Q: The target is a DUF7716 domain-containing protein from Actinomycetes.

Target sequence: MTWEGVLADVPQFRRELPHVFFQRCPTRGYEPCLAVDEDEFEPNEDVPAVARSRGFTHGLPADDVFQVMENLRQQDPHADRDVLLRAITHSFEWDAFIDLSEI

Starting minibinder: NELERMIRQYYAFKEFYDRFLERHRGASRSLRNSARAIRRQFREALATGDLSEVSERGAERLRRRIQRYEAQ

The two are predicted to dock like this:
Amino acid sequence: MTWEGVLADVPQFRRELPHVFFQRCPTRGYEPCLAVDEDEFEPNEDVPAVARSRGFTHGLPADDVFQVMENLRQQDPHADRDVLLRAITHSFEWDAFIDLSEI
Amino acid sequence: NELERMIRQYYAFKEFYDRFLERHRGASRSLRNSARAIRRQFREALATGDLSEVSERGAERLRRRIQRYEAQ
């Protein structure tokens, strides 16, 4: 799966694949990510073996990605893919929504 | 009716996941995040009246993971 696919489909897949893992914060839509279901986890595990073995060690809930996208659209309904990926990166790094008026 | 059933299900979900999060603050971040996310999805489904907002399969998988966690 790619970040382009996540940005297109997360409203639907977040119900079944609640976790998105990636190797590094994305700057381009073609960069890889891995969406996993709850069955992939040992009970108290943060990064499941399927993700860790492939270097997908950074995780965000799919629901958080969806909320970041909705928040960004309220700020700029015409935000392109690059701005969306920056907003997702910001959320991962700062645990907060991006504020376009400050950048 | 369907709305009354949804409201009862929402309150049952809320109590279950609130209690889990309150009792298990030491659970992994991924597990705690899953519990918070499914509560949010149910709240959204109730607000819109659209039961398809919450996956039954996803909810069952999370409940199984929680049961396995608590069995430790």
């Amino acid at each position: 799966m790619t970040w382009e696919g996540v940005l297109a489909d997360v409203p639907q897949f977040r119900r079944e694949l609640p976790h998105v893992f990636f190797q590094r914060c994305p700057t381009r839509g073609y960069e890889p990510c891995l969406a996993v279901d709850e069955d992939e986890f040992e009970p108290n595990e943060d990064v499941p073996a399927v993700a860790r073995s492939r270097g997908f060690t950074h995780g965000l809930p799919a629901d958080d990605v969806f909320q970041v996208m909705e928040n960004l659209r309220q700020q700029d309904p015409h935000a392109d893919r690059d701005v969306l990926l920056r907003a997702i990166t910001h959320s991962f790094e700062w645990d907060a929504f991006i504020d376009l008026s400050e950048i | 009716n369907e709305l009354e059933r949804m409201i009862r299900q929402y309150y049952a979900f809320k109590e279950f996941y609130d209690r889990f999060l309150e009792r298990h603050r030491g659970a992994s971040r991924s597990l705690r995040n899953s519990a918070r996310a499914i509560r949010r999805q149910f709240r959204e489904a109730l607000a819109t009246g659209d039961l398809s907002e919450v996956s039954e399969r996803g909810a069952e998988r999370l409940r199984r993971r929680i049961q396995r966690y608590e069995a430790q």

A: All structures and binding outcomes here are computed predictions, with no experiment behind them.

Q: The first step is Leu62Val, in binder helix 3, where leucine rests against target Glu38. Is predicted affinity enhanced?

A: No, it is comparable. Valine still reaches Glu38, which may explain the tolerance. The starting sequence remains the working design.

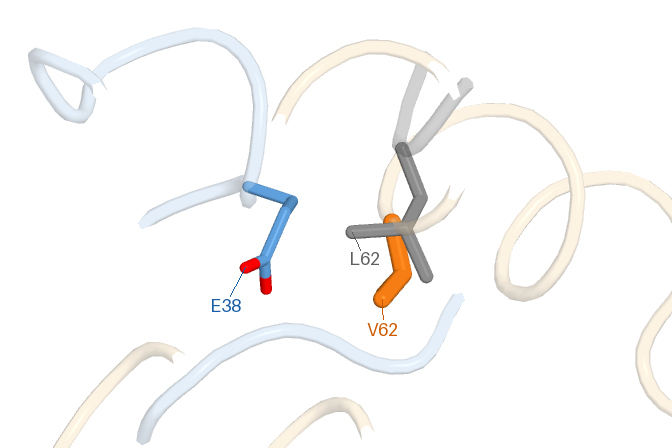
Leu62Val beside target Glu38, with the old side chain gray, the new one orange and target residues blue. Each close-up shows one of several predicted models, with close polar atoms joined by dashes; the text counts only contacts that most of the models share.

Q: Next is Ser30Asn/Glu44Leu, in helix 2. Ser30 hydrogen-bonds to target Glu45 and Asp46; Glu44 engages target Arg14 and Gln67. How does modelled binding change?

A: It erodes. Asn30 trades the Glu45 backbone bond for one to target His19, and Leu44 loses both partners. Either loss could be responsible.

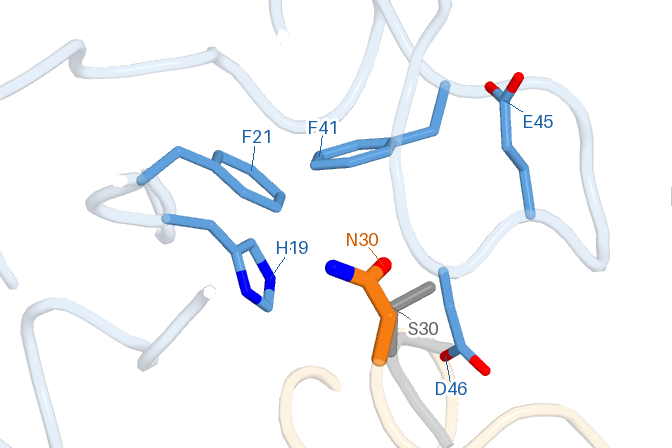
Ser30Asn with target His19, Phe41, Glu45 and Asp46.

Q: Leu62Phe puts a ring where leucine meets target Glu38. Does predicted binding match, exceed or fall short of the working design's?

A: It falls short. Phenylalanine also lies against Glu38, so the contacts offer no explanation.

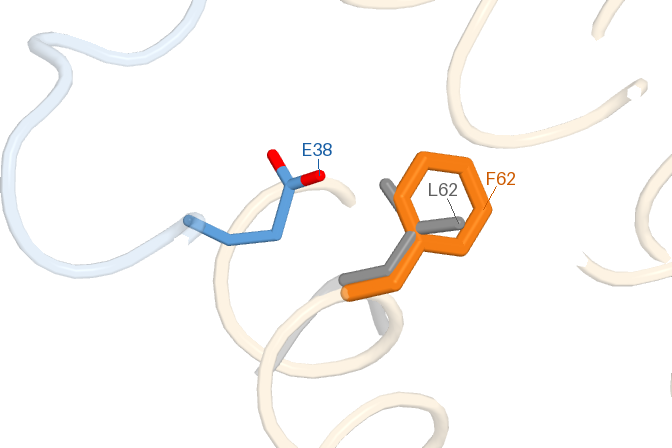
Leu62Phe beside target Glu38.

Q: In Ala37Val/Arg61Lys, the helix 2 alanine touches target Asp63, and the helix 3 arginine forms salt bridges with target Glu16, Asp37 and Asp39. Is less affinity expected?

A: No, more, and this becomes the working design. Val37 adds contact with target Leu17 and Pro61, while Lys61 keeps only the Asp37 bridge. Extra nonpolar packing may help, but neither substitution is isolated.

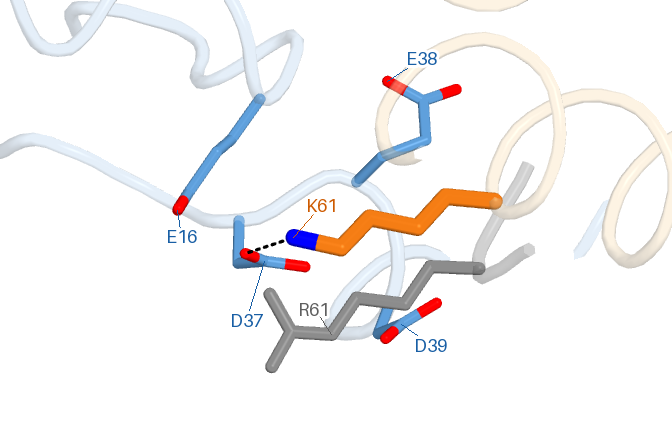
Arg61Lys with target Glu16, Asp37, Glu38 and Asp39.

Q: Ser34Ala/Lys61Arg changes a helix 2 serine bonded to target His19 and Glu38, and the lysine paired with target Asp37. Would you expect a destabilised complex?

A: Yes, probably. Arg61 regains the Asp39 bridge, but alanine has no hydroxyl to make Ser34's hydrogen bonds, a plausible cause.

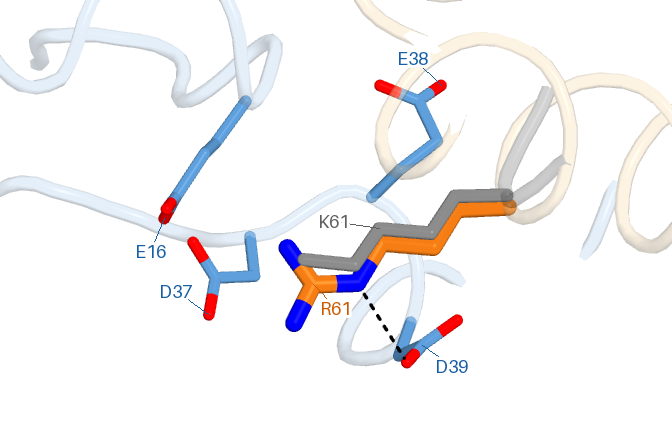
Lys61Arg with target Glu16, Asp37, Glu38 and Asp39.

Q: Gln41Leu/Lys61Arg replaces that same lysine and a helix 2 glutamine with no stable partner. Does modelled affinity rise?

A: Yes, and both substitutions are kept. Arg61 bridges target Glu16, Asp37 and Asp39, while Leu41 grazes target Arg14, Leu17 and Asp63. Arginine's broad charged group plausibly suits that acidic cluster, though the credit cannot be divided.

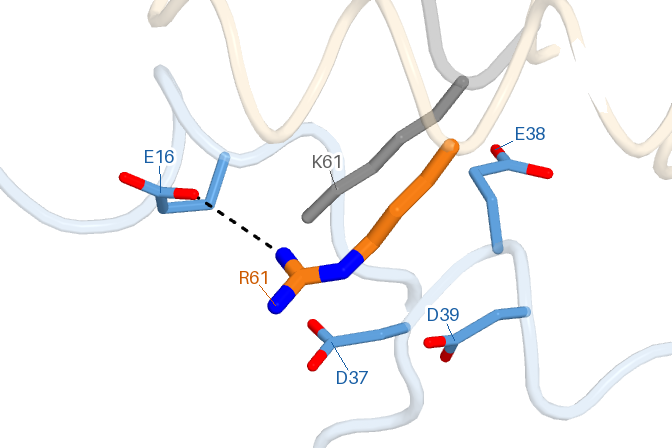
Lys61Arg among target Glu16, Asp37, Glu38 and Asp39.

Q: Gly58, in helix 3, only brushes target Glu16 and Leu17. What does Gly58Ala do to predicted binding?

A: It weakens it. Alanine presses against both, while binder Arg61 loses its packing on target Asp37. The methyl may crowd a close approach.

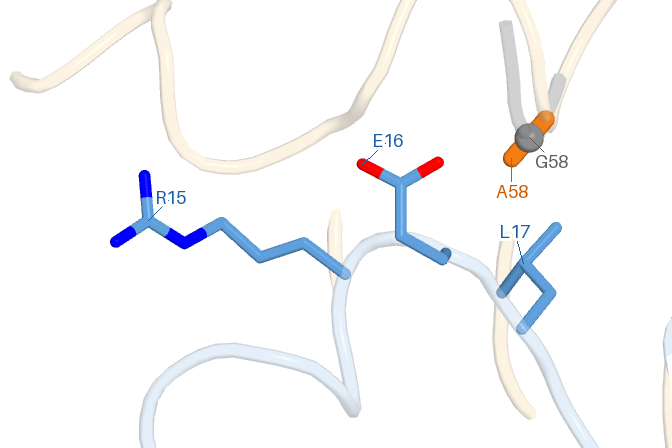
Gly58Ala with target Arg15, Glu16 and Leu17.

Q: Val37Leu enlarges a side chain resting on target Pro61 and Asp63. Where does computed binding stand against the working design?

A: Far below it. Leucine keeps only Asp63; binder Asn33 also loses target Pro61, and binder Arg36 its bridge to target Asp64. Leucine is probably too bulky here.

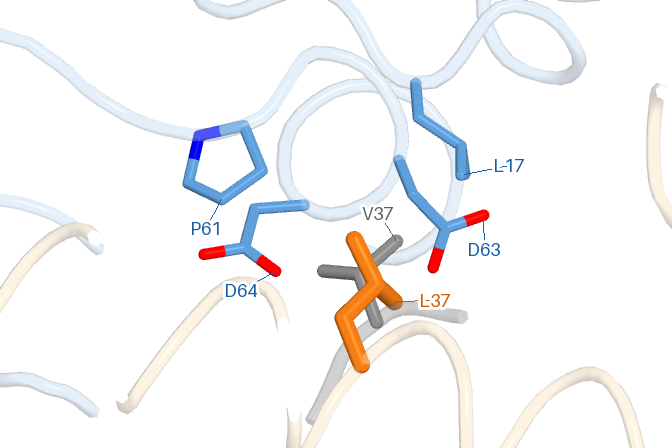
Val37Leu with target Leu17, Pro61, Asp63 and Asp64.

Q: Ser30Gln lengthens the residue that touches target Phe41 and bonds to Glu45 and Asp46. Does it retain less predicted affinity?

A: Yes, much less. Glutamine lies against target Phe21 and Asp46 but loses both hydrogen bonds, suggesting it cannot fit as serine does.

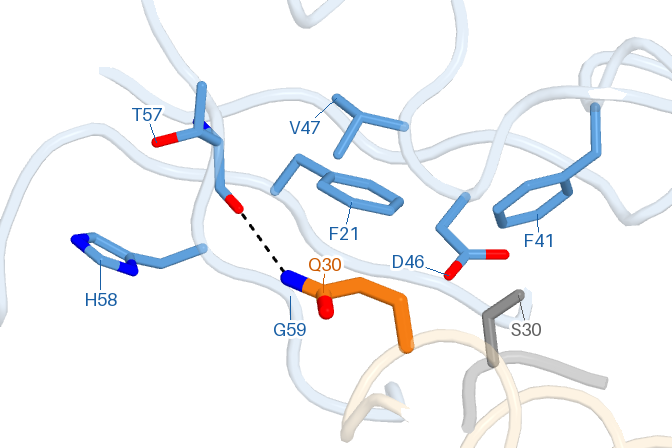
Ser30Gln with target Phe21, Phe41 and Asp46.

Q: In Ser28Pro/Ala35Ser, the loop serine touches target Asn44 and bonds to it through its backbone; the helix 2 alanine has no lasting contact. Is the complex likely to be destabilised?

A: Yes, in the prediction. Proline, lacking an amide hydrogen, keeps only the packing. Ser35 finds no partner, and binder Ser34 loses its bond to target His19. Either substitution could be the cause.

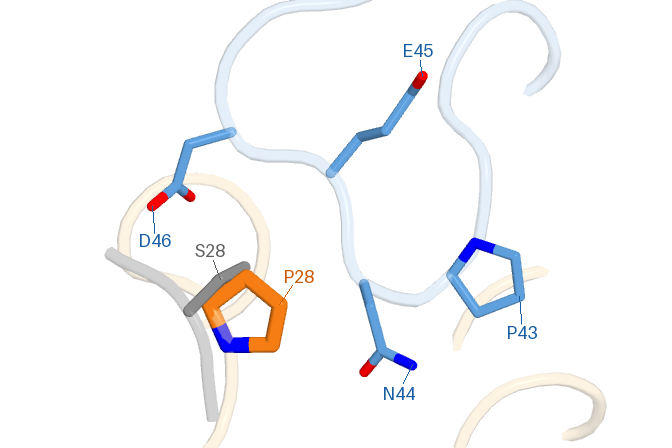
Ser28Pro with target Pro43, Asn44, Glu45 and Asp46.

Q: Ser28Gly/Glu44Asp shortens that serine and the glutamate engaging target Arg14 and Gln67. Is affinity predicted to improve?

A: No, it diminishes. Gly28 keeps the backbone bond to target Asn44 but not the packing. Asp44 loses both partners, probably for lack of reach, though its share of the decline is unknown.

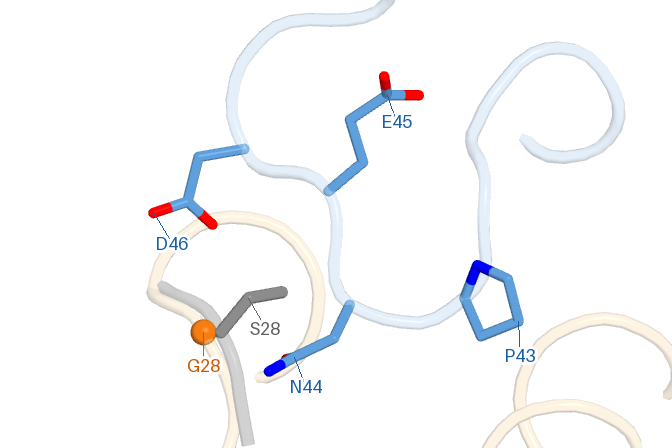
Ser28Gly with target Pro43, Asn44, Glu45 and Asp46.

Q: Val37Ser puts a small polar residue where valine meets target Pro61 and Asp63. What is the modelled effect on binding?

A: It stays about the same, and valine remains. Serine only skims those residues, while binder Leu41 gains contact with target Leu17. Avoiding bulk at 37 seems to matter more than valine's packing.

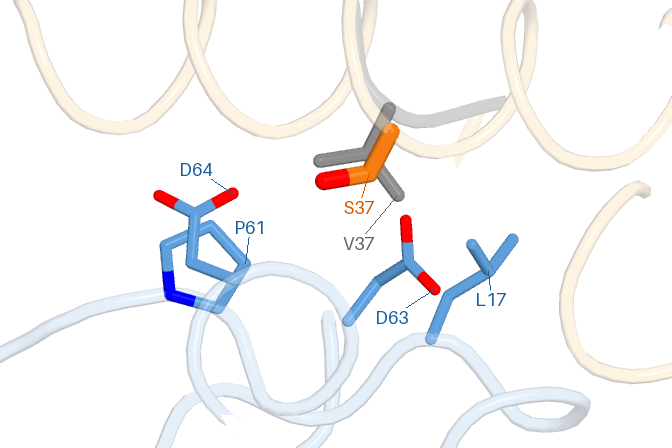
Val37Ser with target Leu17, Pro61, Asp63 and Asp64.

Q: Now Ser28Pro comes alone, again replacing the serine bonded to target Asn44. Is predicted binding retained, exceeded or reduced?

A: Retained, without displacing the working design. Proline touches Asn44 without the hydrogen bond, so that bond looks dispensable. The earlier decline probably involves Ala35Ser or the combination.

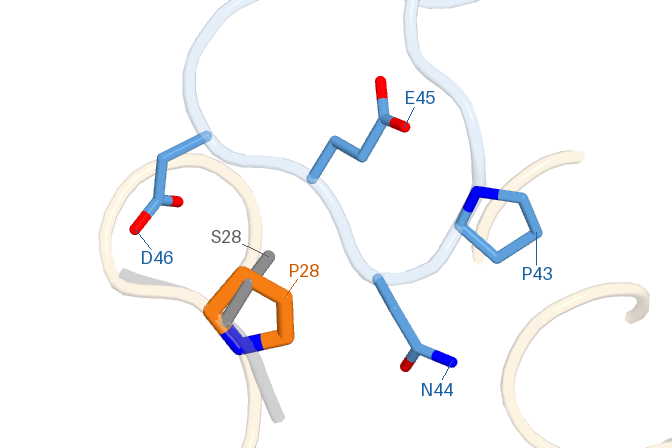
Ser28Pro beside target Pro43, Asn44, Glu45 and Asp46.

Q: In Ser52Lys/Ala59Ile, the loop serine is just within reach of target Arg15, and the helix 3 alanine of target Leu17. Is less affinity expected?

A: Yes, far less. Lys52 stays marginal and Ile59 has no steady contact. Binder Ser55 loses its backbone bond to Arg15, and binder Leu62 leaves Leu17. Added bulk or charge repulsion may shift this region.

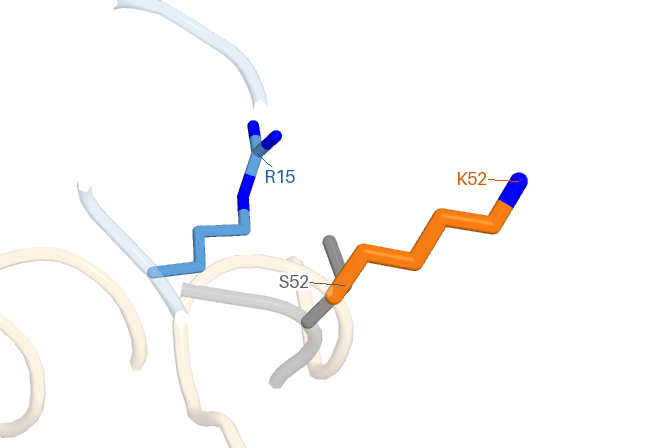
Ser52Lys beside target Arg15.

Q: Glu53Leu replaces a loop glutamate salt-bridged to target Arg14. Would you expect that to destabilise the complex?

A: No, it is likely stabilised, and leucine joins the working design. The bridge disappears, but Leu53 makes a backbone hydrogen bond to target Arg15. The loop may sit better, and an exposed salt bridge is often worth little.

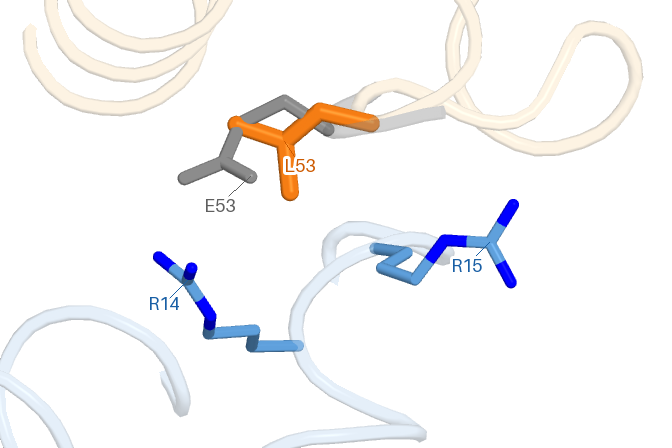
Glu53Leu with target Arg14 and Arg15.

Q: Ser30Asp puts a charge on the residue contacting target Phe41, Glu45 and Asp46. Is computed affinity enhanced?

A: No, it drops sharply. Aspartate bonds to target His19 but loses Glu45 and sits close to target Glu38, which probably repels it. Every replacement tried at 30 loses the Glu45 backbone bond.

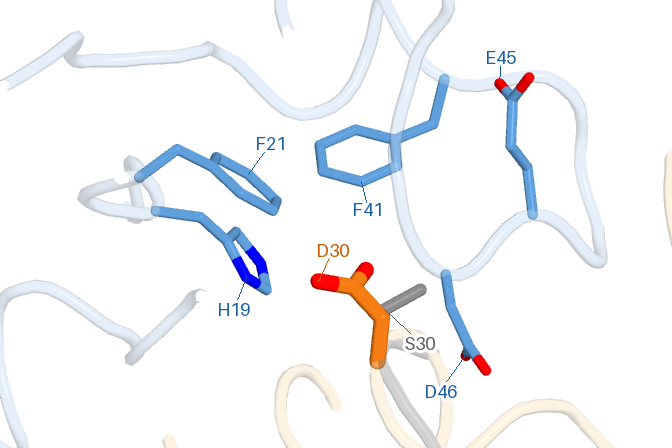
Ser30Asp with target His19, Phe41, Glu45 and Asp46.

Q: In Ile38Leu/Leu62Val, both original residues lie against target Leu17, from helices 2 and 3, and Leu62 also meets target Glu38. How does predicted binding respond?

A: It erodes greatly. Leu38 hardly reaches Leu17 and Val62 keeps only Glu38, probably leaving that nonpolar spot poorly covered. Leu62Val alone was tolerated, but in an earlier design, so Ile38Leu cannot take all the blame.

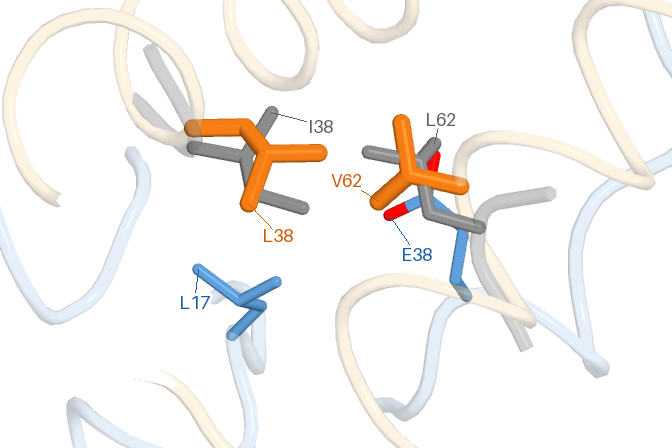
Ile38Leu/Leu62Val with target Leu17 and Glu38.

Q: Which design is best overall?

A: The one carrying Ala37Val/Gln41Leu/Glu53Leu, with Arg61 restored. It is predicted to bind far better than the start, through a confidently modelled interface.

Final sequence: NELERMIRQYYAFKEFYDRFLERHRGASRSLRNSARVIRRLFREALATGDLSLVSERGAERLRRRIQRYEAQ

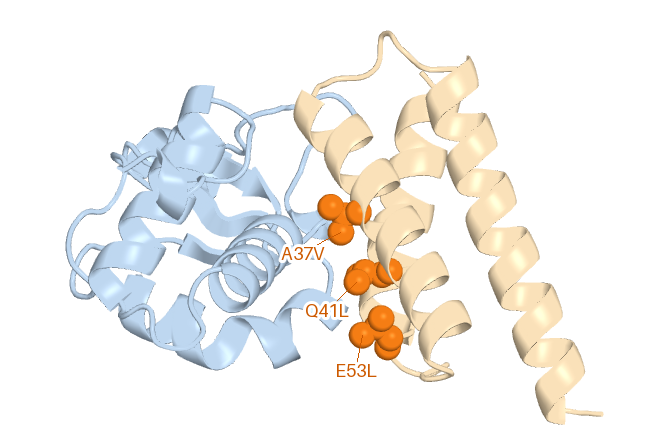
The final complex, with the target pale blue, the binder pale orange and side chains that differ from the start as orange spheres.

Q: What does this target want from a binder?

A: The predictions favor positive side chains facing its acidic surface. Binder Arg61 meets target Glu16, Asp37 and Asp39, although lysine is workable there. Binder Arg36 and Arg40 cover target Asp63 and Asp64, and binder Arg65 and Arg68 pair with target Glu38 and Glu42; these four arginines are never varied.

They favor small hydrogen-bonding residues too: binder Ser30 against target Glu45 and Asp46, and probably binder Ser34 against target His19 and Glu38. Binder Ile38 and Leu62 cover target Leu17, with Leu41 nearby and valine or serine at 37. Binder Leu53 and Ser55 hold target Arg15 through backbone bonds, and binder Glu44 appears to need its length to reach target Arg14.

On the binder, the predictions argue against larger or acidic residues at 30, leucine at 37, a ring at 62 and even a methyl at 58. Enlarging 52 and 59 together, or loosening both contacts with target Leu17, is also disfavored.